Recognition of a lipase strand and its flanking helices by a minibinder

An exposed β-strand poses a double chemical problem: its backbone needs hydrogen-bond partners, while the nonpolar surfaces beside it need side chains of matching shape. On a lipase from Myxococcota, an 84-residue minibinder met such a site with its third strand and two helices. The structures were computed, and every change in binding was a prediction, not a measurement.

Target sequence: MRPAASTAPEPSTWSPNDGRASIERLAGQLDAAVEAALAGAPGGAVDVVGFSMGALVTRYYIQRGRGRARVRRFVSISGPHRGTLNAMWLPHEGVRQMRPDSPLLRDLAADPDPWGPVEVHVLYTPFDVMIVPARSSELPGARTTRAVPVALHRWMLSDRRVLDAVAELLER

Starting binder: MIKKEDLEKAKEILEKYGIVQVYYSPSGPYAFLMFIPKDMKPEELLFDGFILIIKYDENKKPSKEEIKKALEKAFEEYKKKIEK

The predicted pose of the binder on its target:
């Protein structure tokens, strides 16, 4: 067992299903992916579409990593940006960071200029039962925010209105 | 500007960090990389997710229809992976 960063003790047990990393570590993996995608194109940029937990990872990459210098346009689909009540039941570190008012989310919310030059767009479903409340998917400073009445969280990725909206946003 | 060879090299590097799928535009050298970090396993019950990275080339922009087809393919492949 290793001590916590604040020297506060943590229980020494590991969950057998604790395969999720912190949002910070996942953002480091995203950083590696973007750098590989841009190898051979110095000064290049990417557009990013993040779904669910992937949207929060991308947000962290932009606000705390090098994403402001790499991302031209970010489209967030159903991200838990102000947390979700459904994260209260699981001990995985990345899931705990999606609890309302977690230290991670408070840190990100305190940033007065979260995006720099990055153009941010939000899509979410008001009927989302994975992200509760559904409006936790909203982001401050987003250029556009659109609620699309899709019955299930994952069906956002099949809905013609969502696909059309994302394609329009990426074309511009 | 976007070469298949460069994207295959990127795929080799990225597979150390997660699942990577590359989709090529039928009408030009545009590519979309779906990336699922390995520590964000799609079988996790409560929260899944993915990140779609799109290499931007201001000189060869895809049409809206090309983008829609690539998104549909990427989203469908992701859904297939998480249903397993």
């Amino acid at each position: 067992m290793r001590p916590a960063a604040s020297t506060a003790p943590e229980p020494s047990t590991w969950s057998p299903n604790d395969g999720r990393a912190s949002i910070e570590r996942l953002a480091g993996q995203l950083d590696a992916a973007v750098e590989a995608a841009l190898a051979g194109a110095p000064g290049g940029a990417v557009d990013v579409v993040g779904f669910s937990m992937g949207a929060l990872v991308t947000r962290y990459y932009i606000q705390r990593g090098r994403g402001r210098a790499r991302v031209r346009r970010f489209v967030s689909i159903s991200g838990p940006h102000r947390g979700t009540l459904n994260a209260m039941w699981l001990p995985h570190e990345g899931v705990r960071q999606m609890r309302p008012d977690s230290p991670l989310l408070r840190d990100l919310a305190a940033d007065p200029d979260p995006w720099g030059p990055v153009e941010v767009h939000v899509l979410y479903t008001p009927f989302d039962v994975m992200i509760v409340p559904a409006r936790s998917s909203e982001l401050p400073g987003a250029r556009t925010t659109r609620a699309v009445p899709v019955a299930l969280h994952r069906w956002m990725l099949s809905d013609r209105r969502v696909l059309d909206a994302v394609a329009e946003l990426l074309e511009r | 500007m976007i070469k298949k060879e460069d994207l295959e090299k990127a795929k080799e590097i990225l597979e150390k960090y997660g699942i990577v799928q590359v989709y090529y535009s039928p009408s030009g050298p545009y590519a979309f990389l779906m990336f699922i970090p390995k520590d964000m396993k799609p079988e996790e019950l409560l929260f899944d997710g993915f990140i779609l990275i799109i290499k931007y080339d201001e000189n060869k922009k895809p049409s809206k229809e090309e983008i829609k087809k690539a998104l549909e393919k990427a989203f469908e492949e992701y859904k297939k992976k998480i249903e397993k």

The first variant was Y17V/Y56N. Binder Y17, in the first helix, grazed target Q29 and A32; Y56, in the third strand, paired with the target's A45 backbone and touched R72. Computed binding went up, making this the running best. V17 rested on target A32 and binder I13 reached target A36, while N56 lost the backbone pairing. Better helix seating may have outweighed that loss.

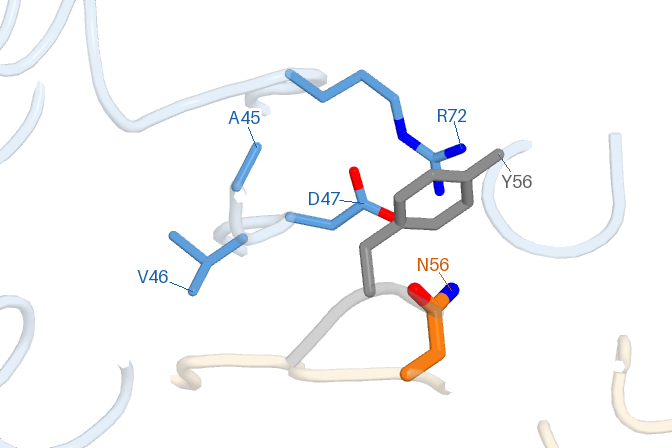
Y56N beside target A45, D47 and R72, with the old side chain gray, the new one orange and target residues blue. Dashes in these pictures mark polar contacts in a single prediction; a bond that most other predictions lack is treated as absent in the text.

L46M/L71G replaced a loop leucine touching target L90 and a second-helix leucine covering target V166, A167 and L170. The modelled interaction became far weaker. No reliable pose emerged, but glycine plausibly removed packing and loosened the helix.

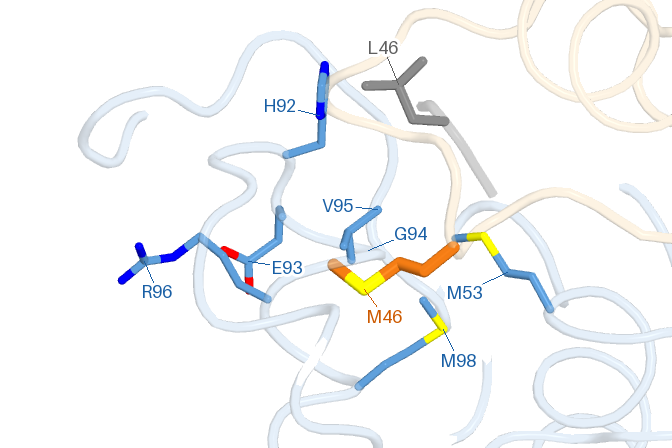
L46M, superimposed on the earlier pose, near target M53, H92 and M98.

In I54M/K68E, strand residue I54 had touched target D47 and L170, and helical K68 had formed a salt bridge with target D164. The pair was predicted to destabilize the complex greatly. M54 kept its contacts, but E68 faced a like charge, and the binder shifted. Repulsion probably contributed.

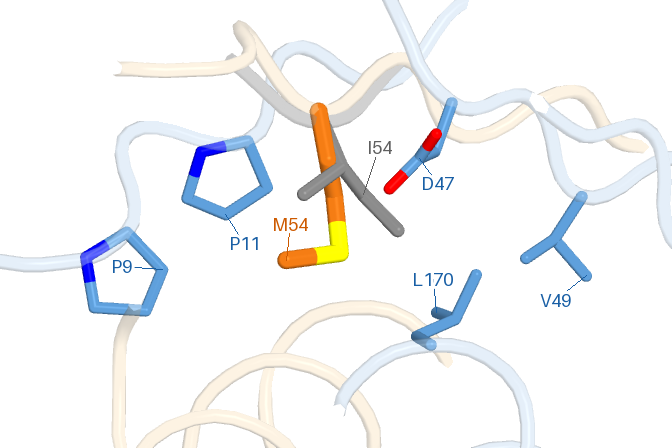
I54M near target D47, V49 and L170.

E44D/I51L altered a loop glutamate that skimmed target R20 and H92 and a strand isoleucine seated against target L30, G54 and V57. Computed binding fell sharply. The pose moved, D44 had no stable partner, and L51 only brushed the target strand. Leucine's different branching may have fitted poorly.

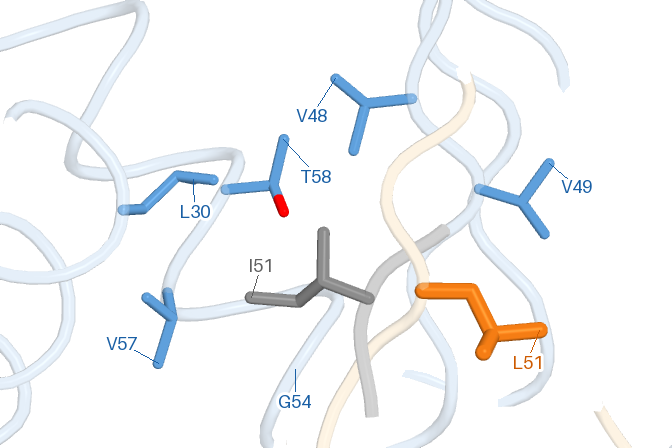
I51L among target L30, G54 and V57.

L52M/K55F changed two strand residues: L52 paired with target V49, and K55 touched target A37. The variant was expected to enhance affinity and became the running best. M52 preserved the backbone bond, while F55 covered target A37, L38 and V46, a nonpolar patch that probably suited a ring better than a charged chain.

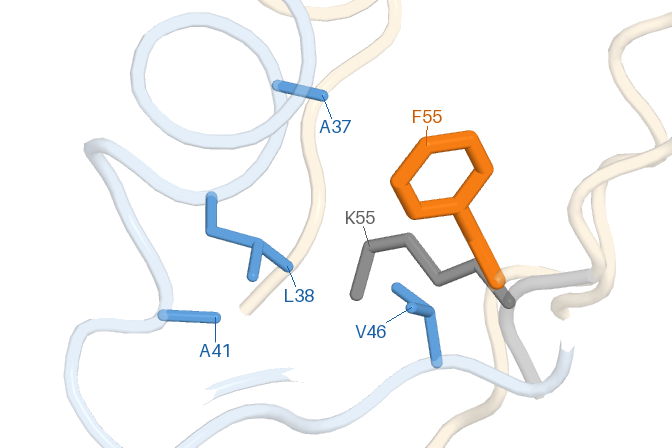
K55F beside target A37, L38 and V46.

Before E44I/I53L, binder E44 hydrogen-bonded to target H92, and strand residue I53 lay against target L30 and V46. Computed binding was essentially unchanged, and neither replacement was kept. I44 reached target M53 and M98, and L53 added target V48; the extra packing perhaps only offset the lost hydrogen bond.

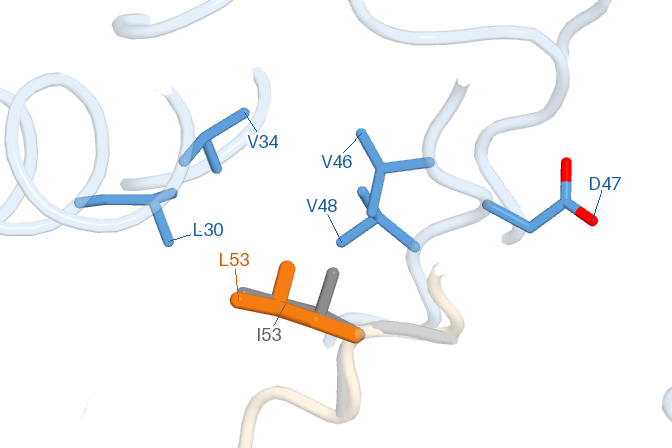
I53L near target L30, V46 and V48.

I51W/I54R enlarged the strand residues contacting target G54 and V57, and target D47 and L170, respectively. The modelled interaction weakened greatly. W51 added target L30, and R54 formed a salt bridge with target D47 but approached target R72 and R73. Repulsion among arginines or crowding by tryptophan could have been responsible.

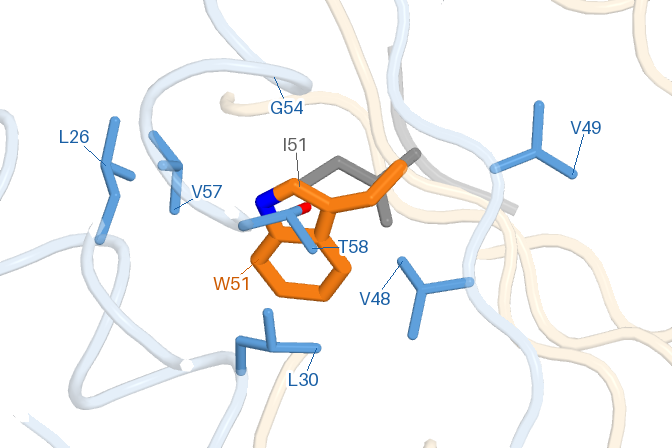
I51W among target L30, G54 and V57.

I67Y/E72V lay in the second helix, where I67 touched target A167, L170 and E171, and E72 touched target L163. Predicted affinity hardly moved, and the running best stood. Both replacements kept the same partners, suggesting tolerant positions.

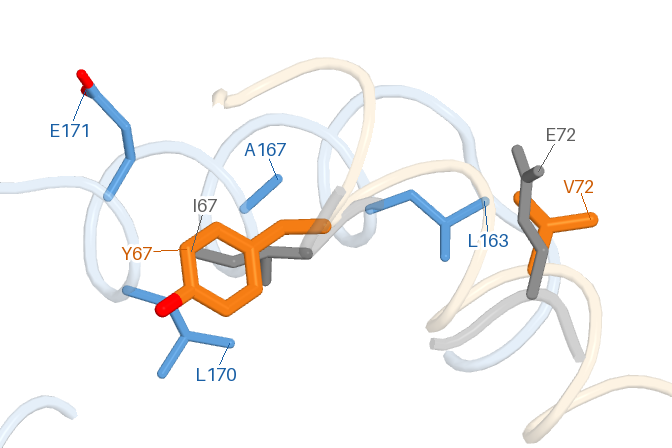
I67Y/E72V against target L163, A167, L170 and E171.

I13V/M52L/N56Y shortened a helical residue touching target Q29, A32 and A33 and reverted two strand residues, M52 paired with target V49 and N56 hydrogen-bonded to target D47. It was predicted to stabilize the complex and became the running best. V13 added a backbone hydrogen bond to target Q29, and L52 stayed paired. Y56 regained the backbone bond to target A45 and spread over V46, D47 and R72. A better-anchored strand end probably helped, though no replacement was tested alone.

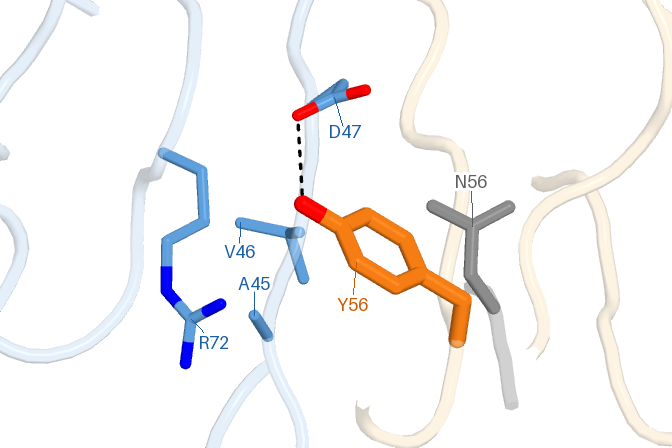
N56Y beside target A45, V46, D47 and R72.

D6N/M40L/F55K involved three regions. First-helix D6 touched target A37 and hydrogen-bonded to the G40 backbone, loop residue M40 met target M53, and F55 covered target V34, A37, L38 and V46. Computed binding dropped steeply. N6 and L40 largely disengaged, K55 retained only target L38, and binder M1 lost its backbone bond to target G40. The grip around this target helix had apparently loosened.

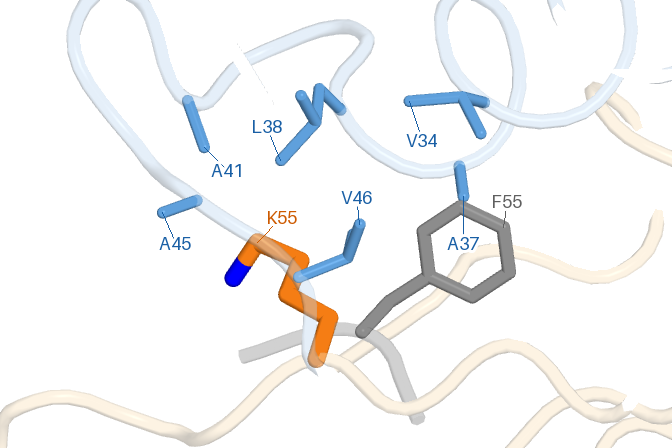
F55K near target V34, A37, L38 and V46.

D6N/F55K changed the same partners of target G40 and the nonpolar patch while retaining binder M40. It too was expected to reduce affinity greatly, so the loss did not require M40L. N6 bonded to the target's A39 backbone instead, and K55 again touched only target L38. Uncovering the patch was a likely cause, inseparable here from D6N.

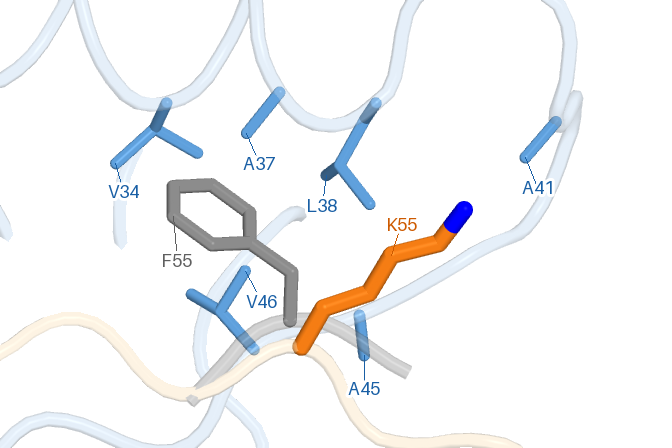
F55K with target V34, A37, L38 and V46.

In E44R/L46H/L71Y, loop residue E44 had touched target H92, L46 had met target L90 and M130, and helical L71 had rested on target V166 and A167. Computed binding stayed about level, and the running best was retained. R44 found no lasting partner and H46 merely grazed target M130, while Y71 lay against target L157, L163 and V166 and hydrogen-bonded to the L157 backbone. Gains in the helix may have balanced losses in the loop.

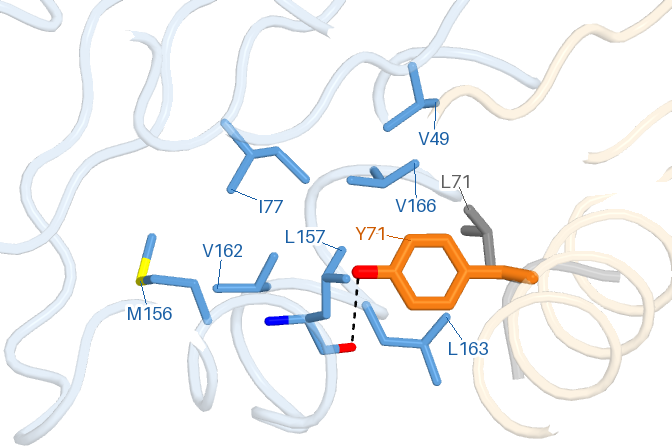
L71Y near target L157, L163 and V166.

In D6I/L71I, the aspartate bonded to target G40 was replaced along with the leucine on target V166 and A167. The modelled interaction became much weaker. I71 kept both partners, whereas I6 touched target A37 without the hydrogen bond, and binder M1 also let go of target G40. Those polar losses offered a plausible explanation, although β-branching may also have strained the helices.

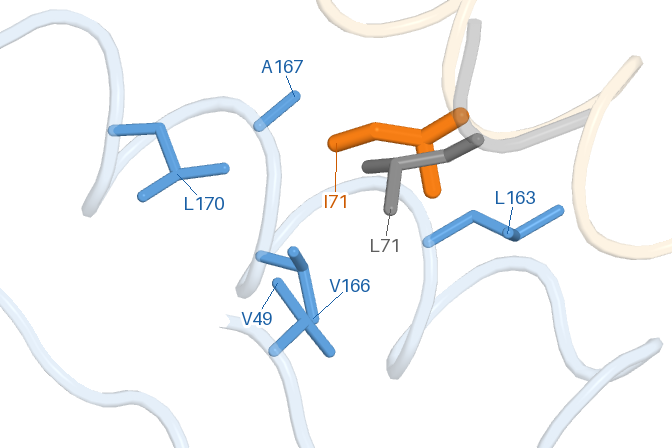
L71I near target V166, A167 and L170.

D48Y/I51A replaced a loop aspartate, salt-bridged to target R154 and joined by a backbone hydrogen bond to target S52, and the isoleucine on target G54 and V57. Computed binding went down. Both new residues made only glancing contacts, so lost charge pairing and lost packing may each have mattered.

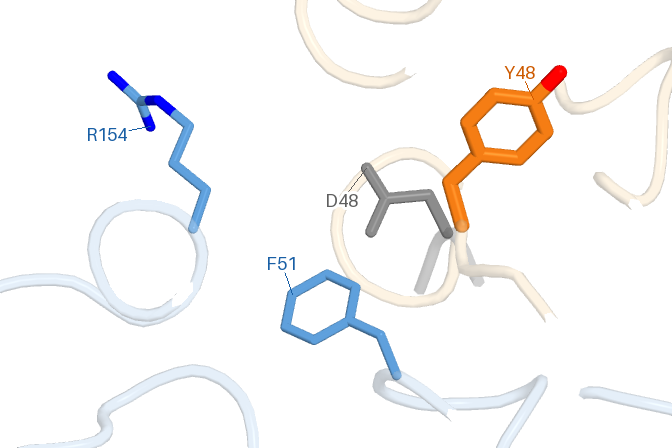
D48Y beside target F51 and R154.

L14G/I82L changed a first-helix leucine on target Q29 and A33 and a second-helix isoleucine on target R154. It was predicted to destabilize the complex greatly. L82 kept its partner, but G14 lost contact, and binder D6 and A10 slipped off target A37 and A33. Glycine probably cost both packing and helix rigidity.

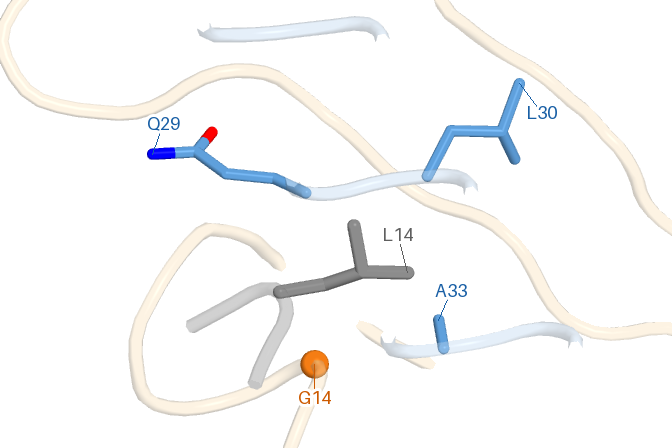
L14G near target Q29, L30 and A33.

The best design overall came from I13V/M52L/N56Y. After the two reversions, it differed from the start by I13V/Y17V/K55F, and its computed binding was far stronger, with a confidently modelled interface.

Final binder: MIKKEDLEKAKEVLEKVGIVQVYYSPSGPYAFLMFIPKDMKPEELLFDGFILIIFYDENKKPSKEEIKKALEKAFEEYKKKIEK

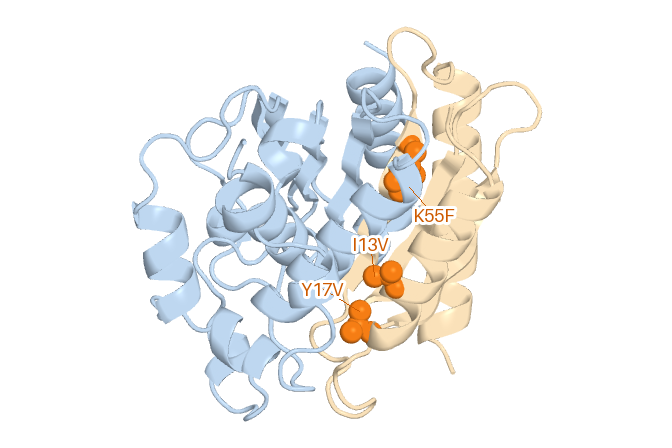
The final complex, with the target pale blue, the binder pale orange and the side chains of I13V/Y17V/K55F as orange spheres.

The predictions favored a binder strand whose backbone paired with the target's at F50, L52, I54 and Y56, with isoleucine at 51, phenylalanine at 55 over the nonpolar patch, and tyrosine at 56. Around it, they favored valines at 13 and 17, nonpolar bulk at 14 and 71, and binder D6, D48 and K68 as polar partners for target G40, R154 and D164. They disfavored variants with glycine in the contacting helices, a reshaped side chain at 51, positive charge at 54 or 55, or an acid facing target D164. Because replacements always came in groups, each preference remained an inference.